The target is the bacterial protein salmolysin, and the binder is a nanobody, numbered sequentially rather than by an antibody scheme.

Target sequence: MLNEKFDRYSFILDQTAKKVKQFAQSSFAEQGFDVTVDQWSVLKTLYETDELSQKELARRCGKDQPTLTRIVDLLLKKGLAERVVSESDRRTLYLHLTPVGKQKVESLSPIVTQIRMKAWEQLTEEDFAHFTRILSKIYNNLNV

Starting nanobody: EVQLVESGGGLVQAGGSLRLSCVASGITDFNRVFAWYRQPPGNERDWVATIGPRLTAYADSVKGRFTVSRDNAKNTLYLQMNSLEPEDTATYYCWDNQDEIWGQGTLVTVSS

This is the structural model for those sequences.
């Protein structure tokens, strides 16, 4: 007999992650943001790192290449990001934020932080330590 | 055409207060994100505060001293600046996040 409690654990993990994303997306819309949660994660990742290839950006954001390409194309169209040729590897196109893209991340990040913190209300530092330990163990048990 | 016009700048003594205004025209939906930035003489523009329809945020350097607000009926943003310090001397700009438009700026000079 399979252990049915692990089906419940997997369900809770999946539904909780989905609800956090749905809340963030609804909150972005309520605040009049012109970027989605997925587009935001790409912008924020580029803001935190000077330059990234599209392959590395996809890996860091946890997105497949076609999904990342669609987001990048939109950011390019909006003038928030641009492609540059690597000086060290001219076969690689790197991405970085434009000055407007940096301004958007800088001005929106404090609001996004407030939105994201809603899910963590009334949790203790001990709760965060357990959360991090458990999720890291689950993550490291798997190869994908 | 979307335009942002700042006003209310001037010379003030340290410890004083000023209220800046940013009037937005050509906007069909004021229910969006705006921000205040400032550019000290000879420096880059620095983020000061962000105001959305329901949430606000402030740079650490101004938190507790500055307050952003909005009057949707007048399409106007405000930046109330209290306990001003000489380091607050800058040209202050409002910025429309959605259309990515700057105002012309208003100069604030804080003397010691």
């Amino acid at each position: 007999m399979l252990n049915e409690k692990f089906d419940r654990y997997s369900f809770i993990l999946d539904q909780t992650a989905k609800k956090v994303k749905q809340f963030a997306q609804s909150s972005f819309a309520e605040q009049g943001f012109d970027v989605t949660v997925d587009q935001w994660s790409v912008l924020k990742t580029l803001y935190e790192t000077d330059e990234l290839s599209q392959k590395e950006l996809a890996r860091r954001c946890g997105k497949d290449q076609p999904t990342l390409t669609r987001i990048v194309d939109l950011l390019l169209k909006k003038g928030l990001a641009e492609r540059v040729v690597s000086e060290s590897d001219r076969r690689t196109l790197y991405l970085h934020l434009t000055p407007v893209g940096k301004q958007k991340v800088e001005s929106l990040s404090p609001i996004v932080t407030q939105i994201r913190m809603k899910a963590w209300e009334q949790l203790t530092e001990e709760d965060f330590a357990h959360f991090t330990r458990i999720l890291s163990k689950i993550y490291n048990n798997l190869n994908v | 055409e979307v335009q942002l016009v700042e006003s209310g700048g001037g010379l003030v003594q340290a410890g004083g207060s000023l209220r800046l205004s940013c009037v937005a025209s050509g906007i069909t939906d004021f229910n969006r994100v705006f921000a205040w930035y400032r550019q000290p003489p000879g420096n880059e523009r620095d983020w000061v505060a962000t105001i959305g329809p329901r949430l606000t945020a402030y740079a650490d350097s101004v938190k507790g001293r500055f307050t952003v607000s909005r009057d949707n009926a007048k399409n106007t943003l405000y930046l109330q600046m209290n306990s001003l310090e000489p380091e607050d001397t800058a040209t202050y700009y409002c910025w429309d996040n959605q259309d990515e438009i700057w105002g012309q700026g208003t100069l604030v000079t804080v003397s010691s």

All structures and binding changes here are computed, and none has been confirmed by measurement.

## Step 1: N97→V

N97→V, in CDR3, gives a predicted affinity gain over the starting design. The asparagine's side-chain hydrogen bond to target K104 goes, but the backbone bond stays, and valine packs against K104 as well as target L108. Nearby, binder Q98 now touches target D34, and binder E100 no longer sits close to that like charge. A leucine and the aliphatic stem of a lysine probably make a better home for a small hydrophobe than for an amide. This variant becomes the reference, the design to beat.

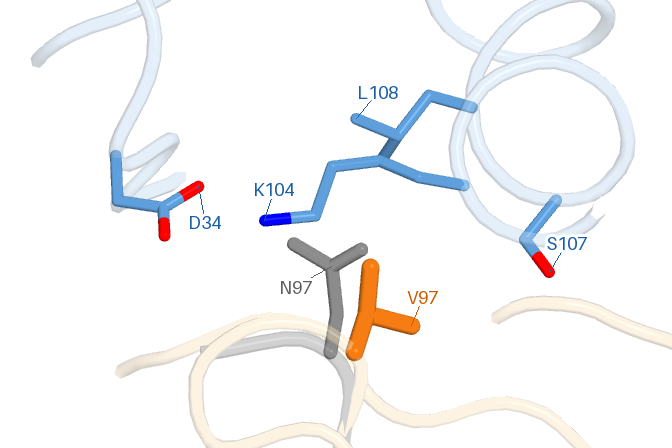
N97→V beside target D34, K104, S107 and L108, with the old side chain in gray, the new one in orange and target residues in blue. Dashes in these pictures mark polar contacts in a single prediction; the discussion ignores those that don't recur across predictions.

## Step 2: R54→K

The modeled complex suggests that R54→K, in CDR2, leaves binding about where it was. Lysine keeps the packing and salt bridge with target E30, while a backbone hydrogen bond to target Q31 drops out at no evident cost. Either long, basic side chain seems to serve, and the reference stays.

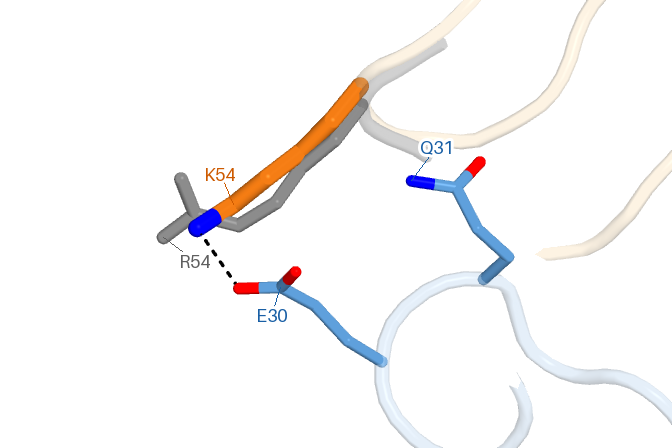
R54→K with target E30 and Q31.

## Step 3: T50→D

The calculations indicate that T50→D, in CDR2, strongly disfavors complex formation. Threonine hydrogen-bonds to the backbone of target S107 and packs against S107 and I111, whereas aspartate keeps only the I111 contact. Binder Y37 and W47 also lose hold of target E106. The likely problem is a carboxylate that is costly to desolvate beside an isoleucine and cannot donate a hydrogen bond to a backbone carbonyl. T50 stays.

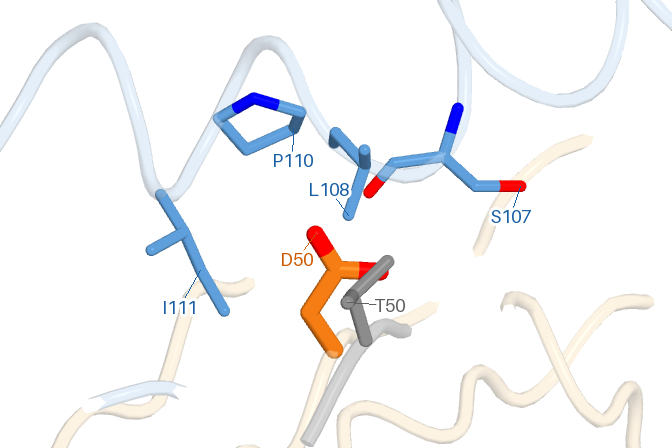
T50→D with target S107, L108, P110 and I111.

## Step 4: A35→S

The A35→S form of the binder is predicted to grip the target about as tightly as the reference. This CDR1 alanine only grazes target S107, and serine adds a hydrogen bond to it. The new bond may simply repay the cost of taking a hydroxyl out of water, so the replacement is not kept.

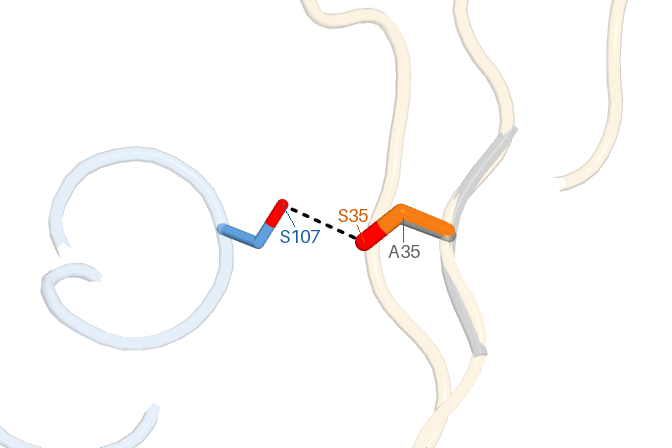
A35→S with target S107.

## Step 5: A35→R

With A35→R, the predicted interaction is badly undermined. The variant cannot be placed on the target with confidence, so it has no reliable contacts to read. Since alanine and serine both fit here, the likeliest explanation is too little room for a long, charged side chain against the target helix around S107. A35 stays.

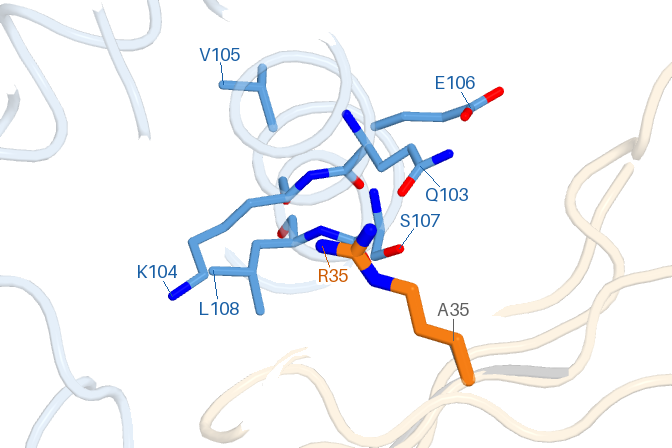
A35→R laid onto the reference's pose, with target Q103 through L108.

## Step 6: A57→P

A57→P, in CDR2, brings a predicted loss of affinity. Alanine rests on target P110, and proline extends that contact to I111 and Q114. Elsewhere, binder Y37 and W47 lose target E106, and binder T50 stops packing on S107, although Y37 gains contact with Q103 and binder V97 with S107. The larger residue appears to shift how the nanobody sits, costing more than it adds. The reference is unchanged.

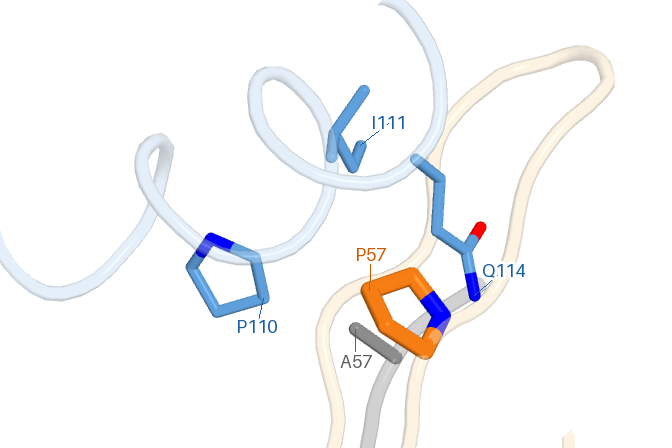
A57→P with target P110, I111 and Q114.

## Step 7: R54→P

The model suggests that R54→P loosens binding. Proline still touches target E30, but the salt bridge is gone, and the backbone hydrogen bond to target Q31 now comes from binder P53 instead. Lysine gave up that backbone bond without penalty, so the more likely causes are the lack of any polar partner for E30 or proline's constraint on the loop. The replacement is dropped.

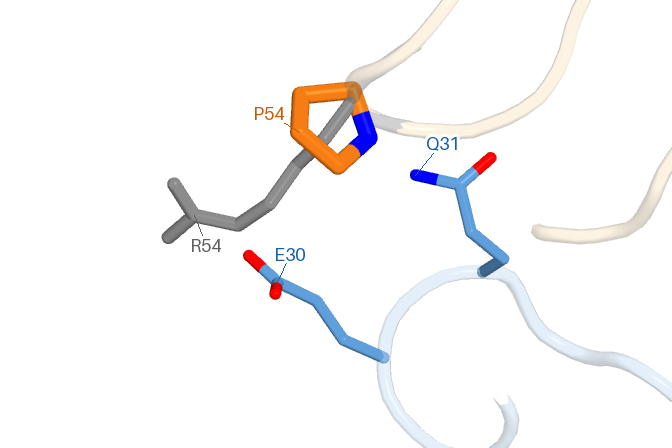
R54→P with target E30 and Q31.

## Step 8: V33→P

By calculation, V33→P, in CDR1, favors complex formation. Both residues pack against target F33 and L108, and the only other change is that binder V97 stops packing on target K104, so the contacts do not explain the gain. Proline may hold the loop in a suitable shape while still offering a nonpolar surface. This becomes the reference, carrying P33 and V97.

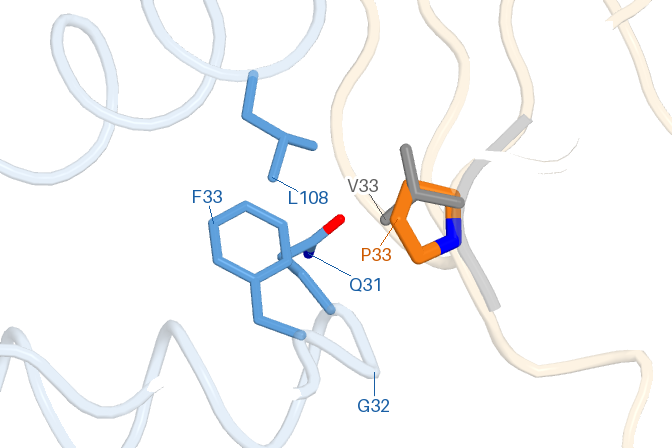
V33→P with target Q31, G32, F33 and L108.

## Step 9: A57→V

The A57→V form is expected to grip the target less tightly. In the current reference, alanine touches target P110 and I111, and valine also reaches Q114. However, neighboring binder T56 loses its backbone hydrogen bond to Q114, and binder Y37 trades its bond to target E106 for one to S107. Binder W95 and V97 gain contacts with S107, while W47 loses its own. As with proline, extra bulk at 57 seems to unsettle the wider interface, so alanine stays.

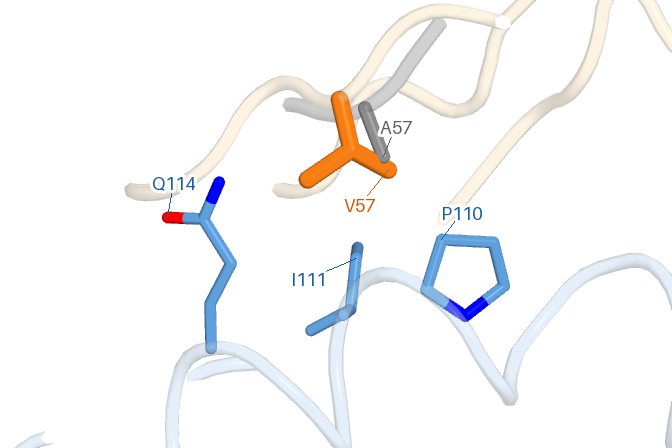
A57→V with target P110, I111 and Q114.

## Step 10: G52→L

G52→L, in CDR2, weakens the modeled interaction. Glycine just brushes target Q31, while leucine packs against Q31, F33 and I111. In exchange, binder P33 loses target F33, binder L55 loses its backbone hydrogen bond to Q31, and binder W95 comes off target S107. Leucine suits this nonpolar patch chemically, but is probably large enough to displace its own neighbors. It is not kept.

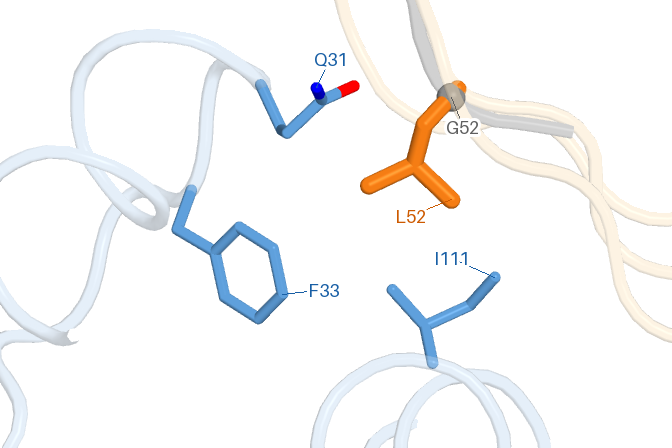
G52→L with target Q31, F33 and I111.

## Step 11: P53→A

For P53→A, in CDR2, the prediction is roughly equal affinity. Alanine keeps the packing against target Q31 and adds backbone hydrogen bonding to it. Removing proline frees a backbone NH but also makes the loop more flexible, and the effects may cancel. The reference keeps P53.

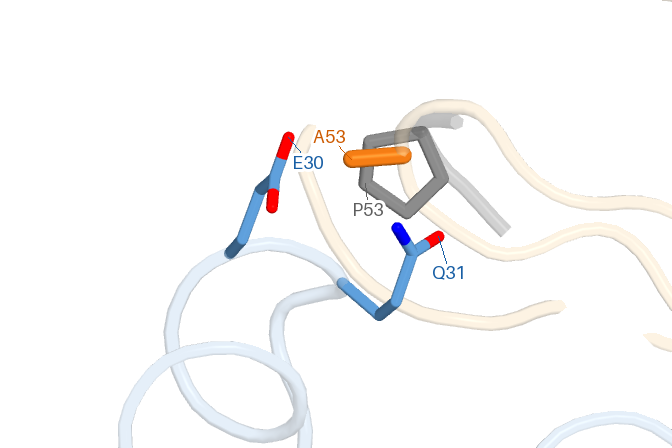
P53→A with target E30 and Q31.

## Step 12: P33→S/T56→H/A57→N

The modeled complex suggests that P33→S/T56→H/A57→N binds more loosely than the reference. Binder S33 gives up the packing on target F33 and L108 for hydrogen bonds to the backbone of target Q31. H56 keeps the backbone bond to target Q114. N57 hydrogen-bonds to Q114 and the P110 backbone and packs on both residues, but leaves I111. Binder Y37 and W47 again lose target E106.

Losing nonpolar contact at 33 and adding bulk at 57 are both plausible causes, but no single replacement can be blamed. None is carried forward.

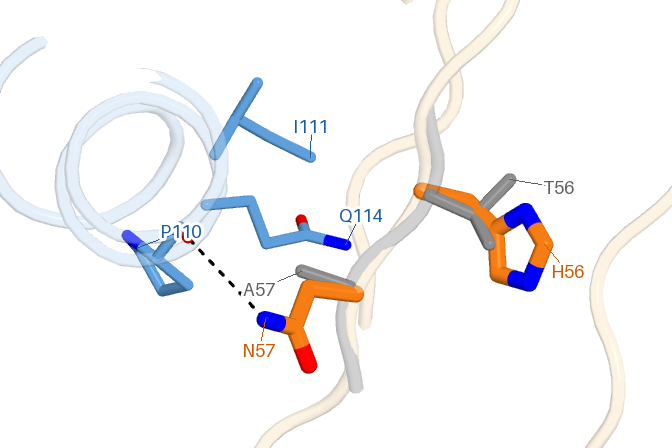
The T56→H/A57→N replacements with target P110, I111 and Q114.

## Step 13: G52→A/R54→K/Q98→R

The calculations indicate that G52→A/R54→K/Q98→R favors complex formation. Binder A52 packs against target Q31 without displacing binder P33 as leucine did. K54 retains arginine's contacts with target E30 and Q31. R98, in CDR3, packs on target D34 as glutamine did, and its positive charge may suit that acidic neighbor, although no salt bridge is modeled.

Binder E100 now packs on target K104 but is back near D34. Binder L55 loses its backbone bond to Q31, and A57 its contact with target I111. R54→K was neutral alone, which hints at the other two replacements, but neither is isolated. All three enter the new reference.

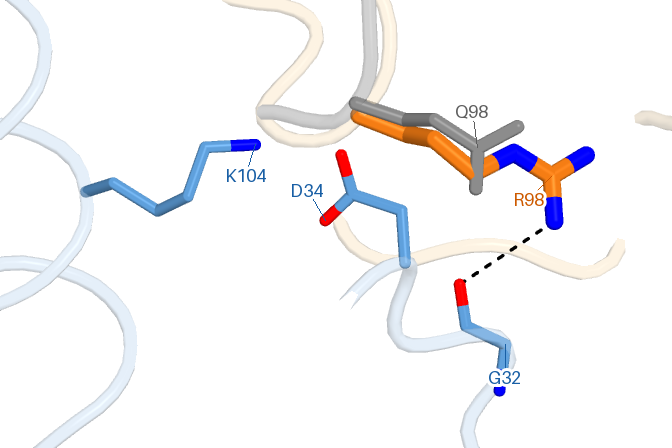
The Q98→R replacement with target G32, D34 and K104.

## Step 14: W95→H

The W95→H form is predicted to hold the target about as tightly as the reference. This CDR3 tryptophan lies across target Q103, K104 and S107, whereas histidine makes only glancing contact with S107. Binder V97 picks up packing on S107 as W47 loses it, and binder Y37 switches its hydrogen bond from target E106 to S107. These adjustments may compensate, but the contacts do not clearly explain why so large a ring is dispensable. W95 stays.

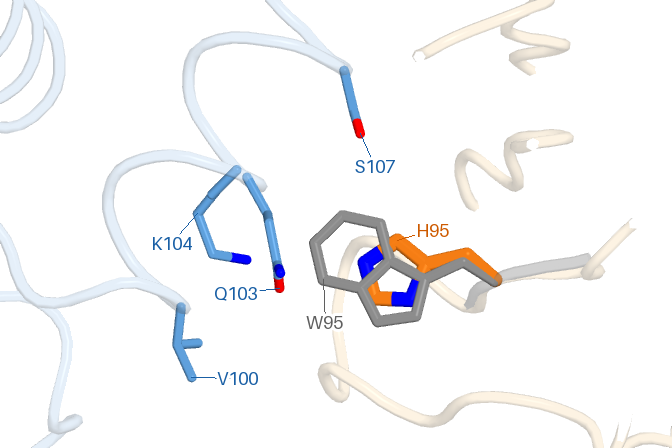
W95→H with target V100, Q103, K104 and S107.

## Step 15: K54→N

With K54→N, the computed interaction is essentially undisturbed. Asparagine replaces the salt bridge and packing on target E30 with a hydrogen bond, and the backbone bond to target Q31 remains. Arginine, lysine and asparagine all serve where proline does not, which suggests that a hydrogen-bond donor for E30 is enough, charged or not. The reference keeps K54.

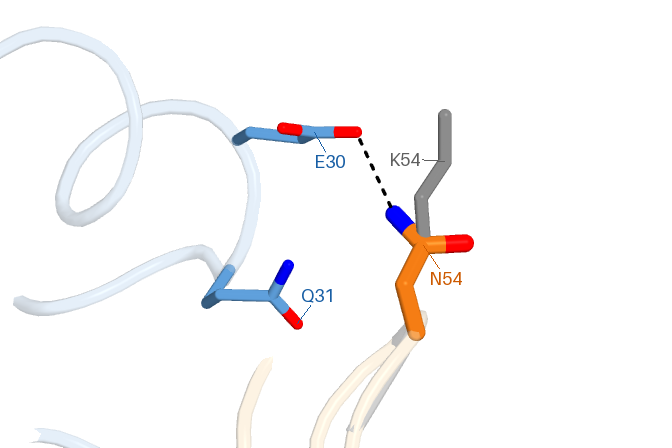
K54→N with target E30 and Q31.

## What the predictions favor

The best design is the one from step 13, carrying V33→P/G52→A/R54→K/N97→V/Q98→R. It has a confidently modeled interface and is predicted to bind far better than the starting nanobody.

Final nanobody: EVQLVESGGGLVQAGGSLRLSCVASGITDFNRPFAWYRQPPGNERDWVATIAPKLTAYADSVKGRFTVSRDNAKNTLYLQMNSLEPEDTATYYCWDVRDEIWGQGTLVTVSS

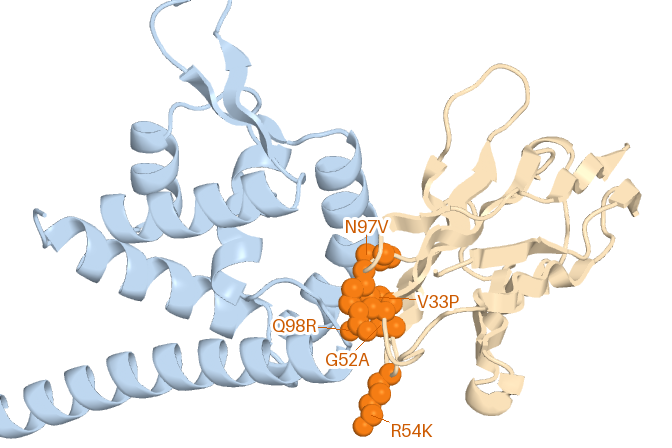
The whole final complex, with the target in pale blue, the binder in pale orange and the side chains that differ from the start as orange spheres.

The predictions favor compact nonpolar residues against target F33 and L108, supplied by binder P33 and V97. The helical face from target Q103 to I115 carries much of the remaining interface. There, binder Y37 and T50 provide hydroxyls for hydrogen bonds, W47 and L55 provide nonpolar packing, and the T56 backbone bonds to target Q114. Binder W95 also covers this face, though histidine does about as well.

On the polar side, target E30 appears to want a hydrogen-bond donor at binder position 54, and target K104 pairs with binder E100. Alanine at 52 and arginine at 98 are supported only as part of a combination.

The models argue against aspartate at binder position 50, proline at 54, and bulk where small residues sit close to the target: arginine at 35, leucine at 52, and proline or valine at 57. Extra hydrogen bonds alone bring no predicted gain at 35 or 53, so judge a new contact by what it costs and what it displaces.